# A nanobody at the surface of YhbY

The starting design is a nanobody modelled against YhbY, a bacterial RNA-binding protein involved in ribosome assembly.

Target: MLSGKRRAELRSEAHHLSSSVHVGHSGLTSALIKSLDDSIRTHELVKVQLGKQMEMTARDAAAALAKATRSNVVQVIGKTVTLYRENPELKKKRERKATQD

Starting design: QVQLVETGGGLVQPGGSLRLSCTASGFDIPFSSMNWVRQAPGKGLEWLSGINGFTGKTSYADSVKGRFTISRDNAKNTLYLQMNSLQPDDTAVYFCAFGPLLGPGRDLGYLQYWGQGTQVTVSS

Computed backbone of the complex, before any changes:
């Protein structure tokens, strides 16, 4: 789980993001889950645009997306969900670079 | 290799009750929109009821509200429809149909998986 401090940091970073994944008319398909998981693996922090036709609240949809991708919900604003999952390989690269500098 | 198998249909007298079951294999029902749909003789498909696999929230068509109850058992990967106060107009083939979450759950064109159906006949 994310701490309140970590969540606030991630919200600040998310302010600069555009939505990179859109939930289409077909909803939470296996193809969407794979696409979202790939994006989170690459970028760690991802903004998702929800569809207007859903029979779920944005909050419940965010929880479902986070569960499906084993990520954390950073924030929900309107129909936009920000998700976060640390990638251990990217973390190792950051730590290695920090010790070399 | 998703499979849906309906059981529980049969012949019942007006005013009677039946419980339909739909056992799913090949995916997790908590990430599905789960629905019951029927087709009366010579008619099109009619959506009856749905349950959101993640939230558990249920919905019903006006034609069955108060008489039918949708439920599920995640441990058995099974969807149920309890049908009470059955009338001859309820005679139909009943299907379970599953689709992805976050989509238009009542739009039958977006339900990806369908069972073969079970016949319900309400007659004297």
């Amino acid at each position: 789980m994310l701490s309140g401090k970590r969540r606030a940091e991630l919200r600040s970073e998310a302010h600069h993001l555009s939505s990179s994944v859109h939930v289409g008319h077909s909803g939470l398909t296996s193809a969407l889950i794979k696409s979202l998981d790939d994006s989170i693996r690459t970028h760690e922090l991802v903004k998702v645009q929800l569809g207007k036709q859903m029979e779920m609240t944005a909050r419940d949809a965010a929880a479902a997306l986070a569960k499906a991708t084993r990520s954390n919900v950073v924030q929900v604003i309107g129909k936009t969900v920000t998700l976060y999952r640390e990638n251990p390989e990217l973390k190792k690269k950051r730590e290695r670079k920090a010790t070399q500098d | 290799q998703v499979q849906l198998v309906e059981t529980g249909g049969g012949l019942v007298q007006p005013g009677g009750s039946l419980r339909l079951s739909c056992t799913a294999s090949g995916f997790d029902i908590p990430f599905s929109s789960m629905n019951w749909v029927r087709q009366a003789p010579g008619k099109g498909l009619e959506w009856l009821s749905g349950i959101n696999g993640f939230t558990g929230k249920t919905s019903y068509a006006d034609s069955v509200k108060g008489r039918f109850t949708i439920s599920r058992d995640n441990a058995k990967n099974t969807l149920y429809l309890q049908m009470n106060s059955l009338q001859p107009d309820d005679t139909a083939v009943y299907f379970c149909a599953f689709g992805p979450l976050l989509g238009p759950g009542r739009d039958l064109g977006y339900l990806q998986y369908w069972g073969q159906g079970t016949q319900v006949t309400v007659s004297s």

Residues are numbered sequentially along each chain, without an antibody scheme. The binder's CDR1 and CDR2 loops face a target helix, with F31, F54 and T55 covering its stretch from D60 to A68. CDR3 lies across the target loops around H25 to T29 and M54 to M56.

All structures and binding changes here are computed rather than measured. Each trial makes one swap in the incumbent, the best design so far.

## CDR3 and the target loops

Trial 1. The binder's G103 grazes both target loops, including H25 and E55. If the G103Q variant were built, would it outbind the incumbent?

Result: Probably not; it is predicted to fall short. No reliable pose emerges, perhaps because this turn needs glycine's small size or backbone freedom.

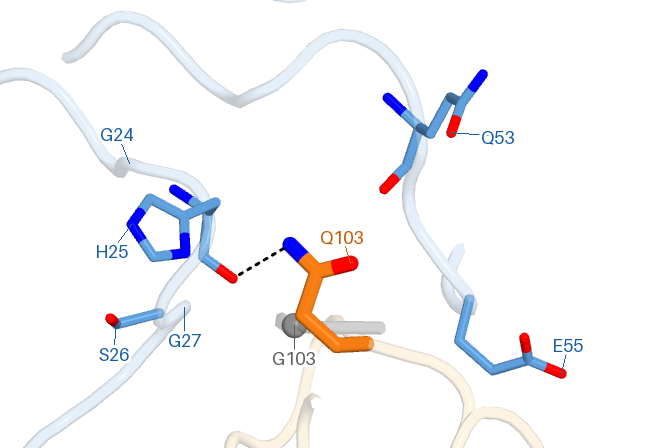
G103Q, with the old residue in gray, the new one in orange, and target residues including H25, S26, Q53 and E55 in blue. Here and below, any dashes link polar atoms that lie close in one sampled model; the discussion ignores those that don't recur across predictions.

Trial 2. The binder's P104 rests on target H25. Does P104H tend to improve or spoil binding?

Result: Neither, by prediction, so the incumbent stays. Histidine also rests on H25, suggesting that either ring can serve, although binder N52 loses its contact with target M56.

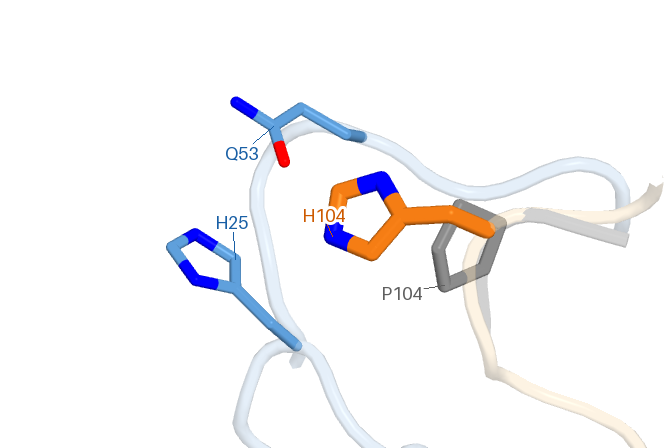
P104H beside target H25 and Q53.

Trial 3. The binder's R106 forms a salt bridge with target E55. Gain, loss or no change from R106Q?

Result: A predicted loss. The variant's placement is uncertain, but neutral glutamine cannot pair charges with glutamate, which may account for the drop.

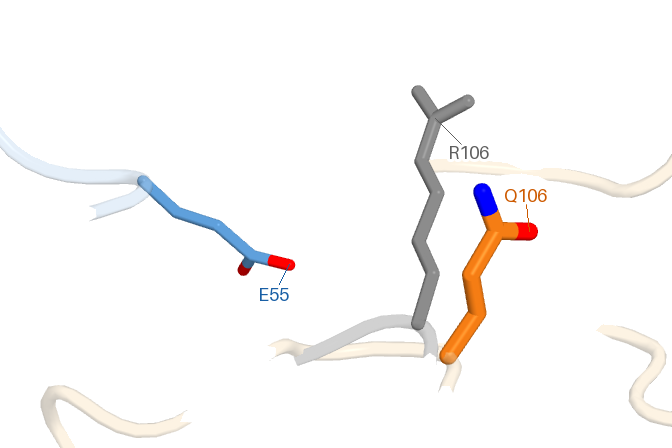
R106Q with target E55.

## CDR2 and the helix

Trial 4. The binder's F54 lies against target M56, A63, A64 and K67. Does F54Y leave affinity intact?

Result: No, predicted affinity drops sharply, with no dependable pose. Tyrosine adds only a hydroxyl, so this largely nonpolar patch may lack the room or a hydrogen-bond partner for it.

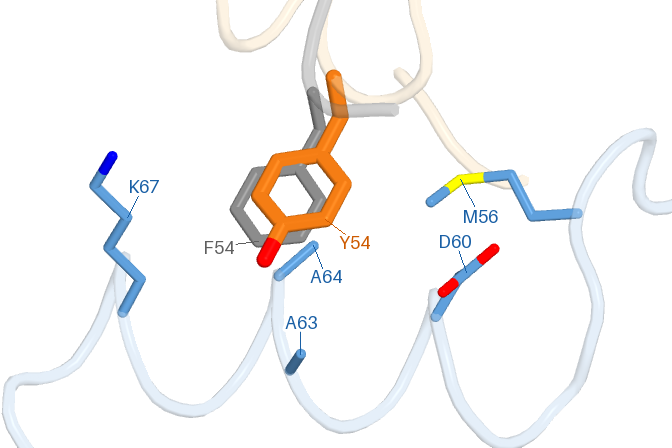
F54Y among target M56, D60, A63, A64 and K67.

## Around target L28

Trial 5. The binder's L101 touches target L28 and M56, and its backbone hydrogen-bonds to that of L28. Is L101E bad news for binding?

Result: Yes, modelled binding suffers badly. The binder finds no convincing position, plausibly because burying a charge among nonpolar side chains is costly.

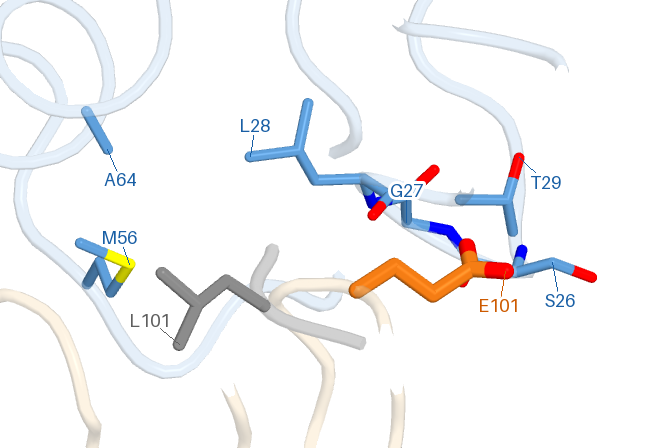
L101E laid onto the incumbent's pose, near target L28, T29, M56 and A64.

Trial 6. The binder's P100 sits against target L28 and T29. Does P100D damage the interface?

Result: Yes, binding is expected to suffer. The new contacts are uncertain; aspartate may sacrifice both proline's nonpolar surface and its restraint on the loop.

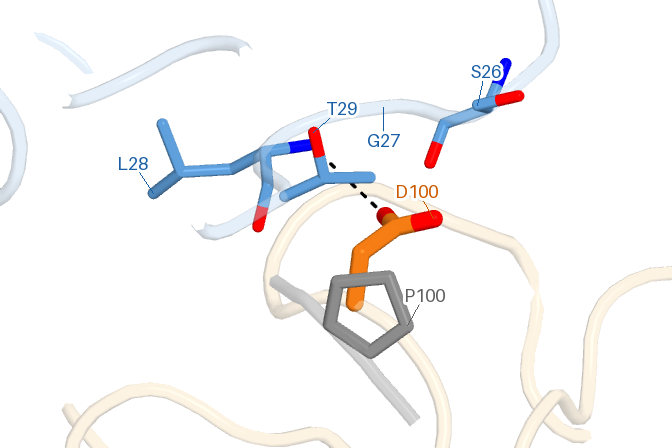
P100D beside target S26, G27, L28 and T29.

## Around target E55 and M56

Trial 7. R106L replaces the binder arginine that pairs with target E55. Would this variant, once built, beat the incumbent?

Result: Probably not; it is predicted to fall far short, with no trustworthy pose. Both replacements tried here remove the positive charge, and leucine may fare worse because it also lacks side-chain hydrogen bonding.

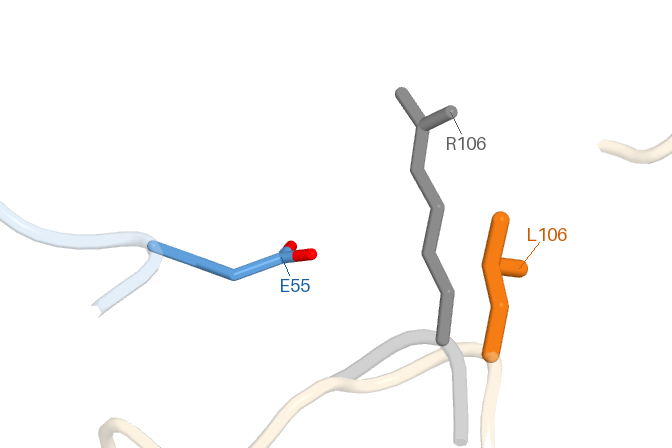
R106L with target E55.

Trial 8. The binder's N52 leans on target M56. Is N52V likely to help or harm binding?

Result: It does great harm in the prediction, leaving the pose unresolved. Valine might seem a good neighbor for methionine, so the contact alone does not explain this. Asparagine's shape or polarity may support CDR2.

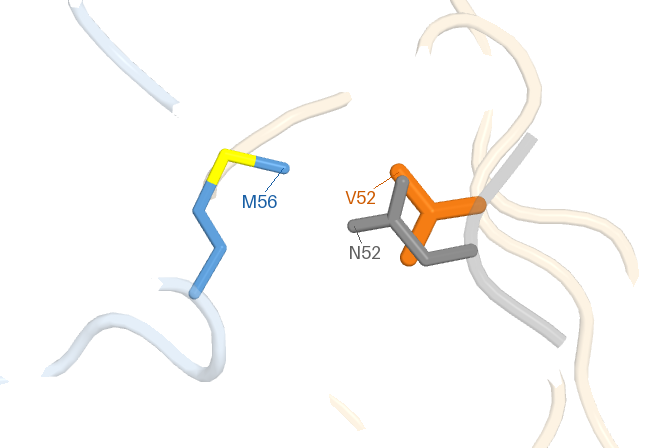
N52V with target M56.

Trial 9. The binder's S33 has no steady contact with the target. Does S33R bring a gain, a loss or no change?

Result: A predicted gain, and the variant becomes the incumbent. R33 lies against target E55 and forms a salt bridge with it. Arginine probably helps by carrying a positive charge across a gap that serine cannot span.

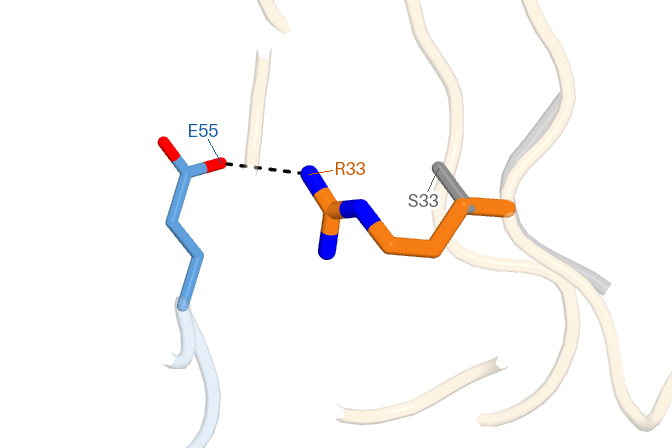
S33R with target E55.

## CDR3 between the target loops

Trial 10. The binder's L101 still touches target L28 and M56 and keeps its backbone bond to L28. Does affinity survive L101Y?

Result: No, computed affinity falls steeply. The variant cannot be placed with confidence, perhaps because a rigid aromatic ring fits poorly where leucine sits.

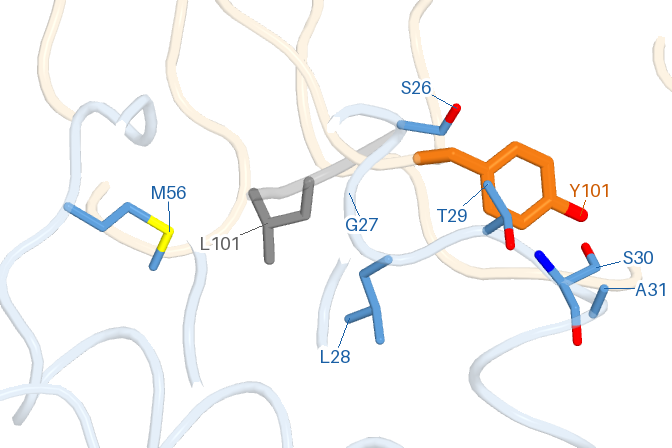
L101Y laid onto the incumbent's pose, near target G27, L28, T29 and M56.

Trial 11. The binder's L102 nestles among target V23, G27, L28, M56, A61 and L65. Is L102G bad news for binding?

Result: No, good news: predicted binding rises, and the swap joins S33R in the incumbent. G102 makes a backbone-to-backbone hydrogen bond with target E55, and the backbone of binder G105 also bonds to E55. Meanwhile, binder R33 loses its salt bridge and F54 loses contact with target M56. Glycine may let the loop settle into a shape whose hydrogen bonds outweigh the lost contacts.

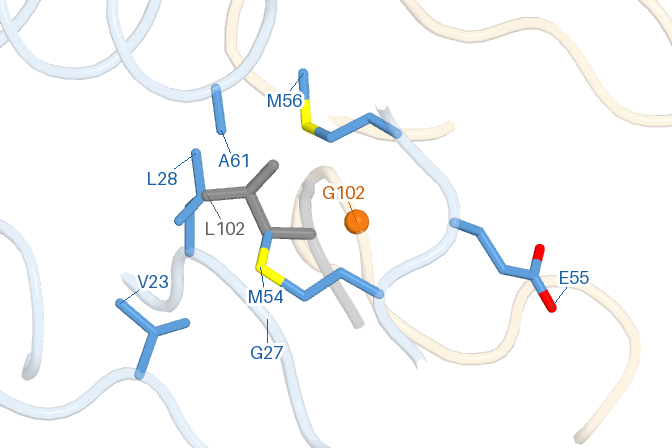
L102G among target V23, L28, M54, E55, M56 and A61.

Trial 12. The binder's L101 now holds target L28 through packing and the backbone bond. Would L101W damage the interface?

Result: Yes, binding is predicted to suffer severely, and no clear pose remains. With glutamate, tyrosine and tryptophan all faring badly, the site seems to need a nonpolar side chain of moderate size.

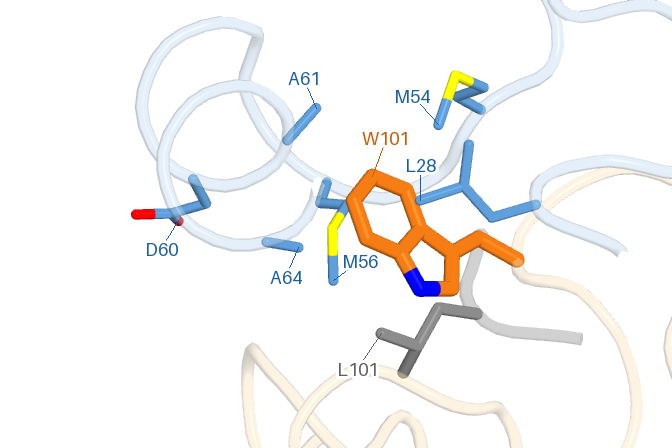
L101W among target L28, M54, M56, D60, A61 and A64.

## Near target E55 and D60

Trial 13. The binder's R33 now only brushes target E55. If made, would the R33E variant outbind the incumbent?

Result: Probably not; its predicted binding is weaker. E33 also just brushes E55, and binder G105 loses its hydrogen bond there. Repulsion between the glutamates is a plausible cause, so charge may matter even without a salt bridge.

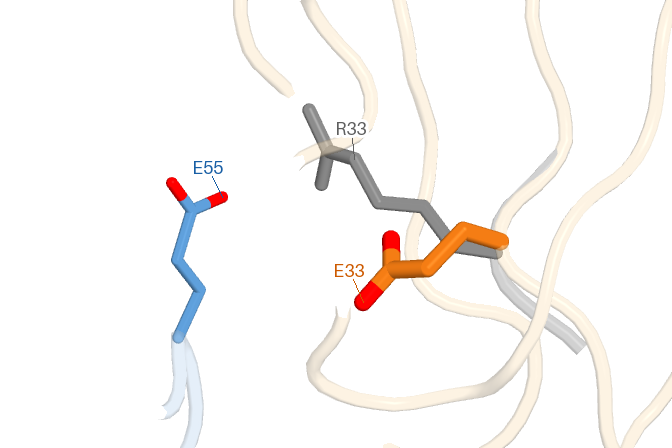
R33E with target E55.

Trial 14. The binder's K57 makes only glancing contact with target D60. Does K57F tend to improve or spoil binding?

Result: It seems to do neither in the prediction, so K57 stays. Phenylalanine finds no lasting contact, suggesting that this position contributes little.

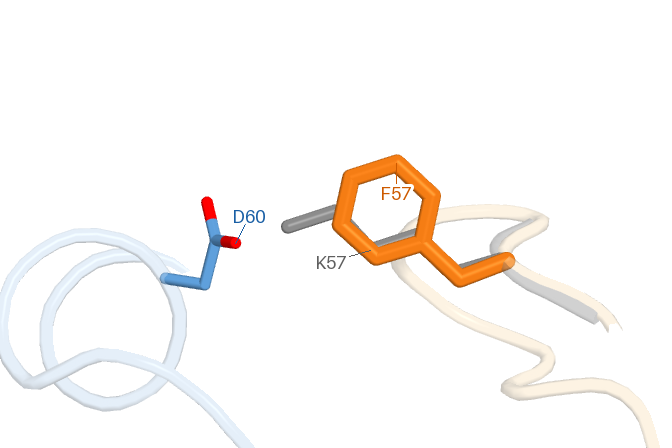
K57F with target D60.

## The helix face and target T29

Trial 15. The binder's F54 covers target A63, A64 and K67. Gain, loss or no change from F54M?

Result: A large predicted loss. Methionine keeps A64 and K67 but gives up A63. Taken with the tyrosine result, this suggests a preference for a flat ring without a polar tip.

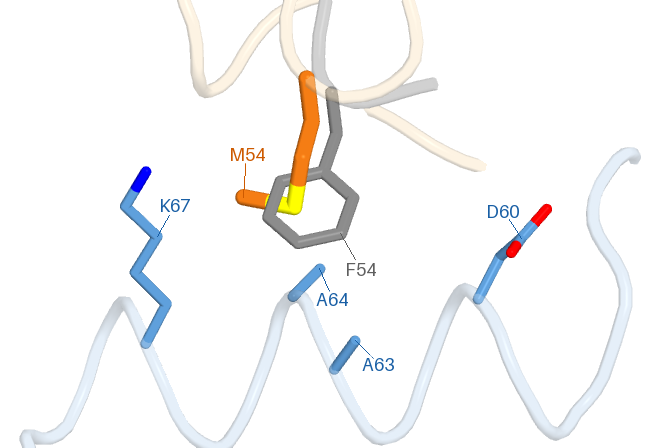
F54M beside target D60, A63, A64 and K67.

Trial 16. The binder's P100 now rests on target T29. Does P100Q leave affinity intact?

Result: No, modelled affinity drops. Glutamine still touches T29, but binder Y110 loses contact with target S26. As with aspartate, removing proline may loosen the shape of CDR3.

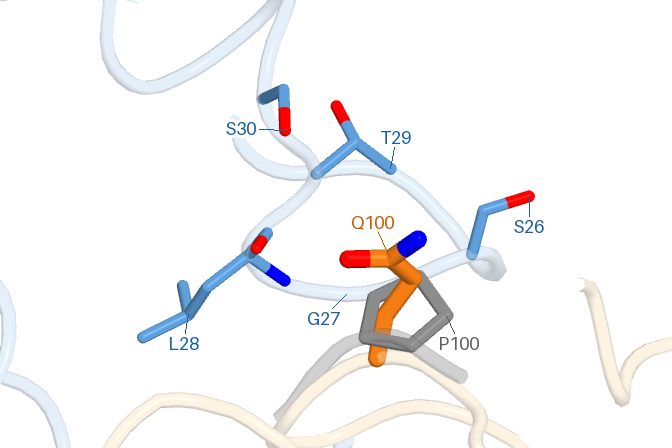
P100Q beside target S26 through S30.

Trial 17. The binder's P30 makes no consistent target contact. Is P30I bad news for binding?

Result: No, predicted binding rises, and the swap is kept. I30 lies against target K67, probably extending the nonpolar cover that binder F31 and F54 give to the lysine's hydrocarbon stem.

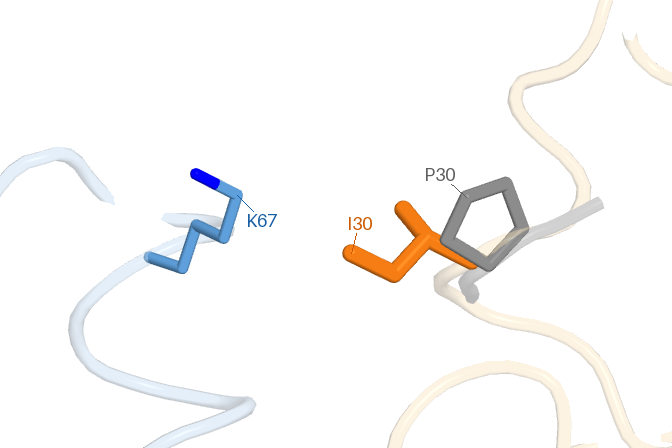
P30I with target K67.

## The whole interface

The best design carries P30I, S33R and L102G. It is predicted to bind far better than the start, and its interface is modelled with confidence.

Final design: QVQLVETGGGLVQPGGSLRLSCTASGFDIIFSRMNWVRQAPGKGLEWLSGINGFTGKTSYADSVKGRFTISRDNAKNTLYLQMNSLQPDDTAVYFCAFGPLGGPGRDLGYLQYWGQGTQVTVSS

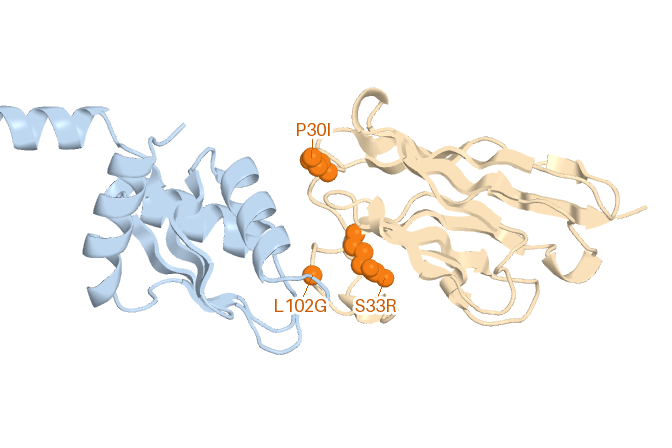
The final complex, with the target in pale blue, the binder in pale orange and the side chains that differ from the start as orange spheres.

On the target helix, the predictions favor nonpolar cover: binder I30 and F31 around K67, and phenylalanine at 54 over A63, A64 and K67. Binder T55 meets target D60, and Y110 meets the loop residues H25 and S26, though no trial tests T55, Y110 or F31.

Across the target loops, they favor a CDR3 with proline at 100, leucine at 101 and glycines at 102 and 103, with backbone hydrogen bonds to target L28 and E55. Near E55 they prefer arginine at binder positions 33 and 106, although neither keeps a salt bridge in the final model. Histidine at 104 and phenylalanine at 57 are tolerated without benefit.

The predictions argue against an acidic or aromatic residue at binder position 101, tyrosine or methionine at 54, valine in place of N52, neutral replacements for R106, and a negative charge at 33.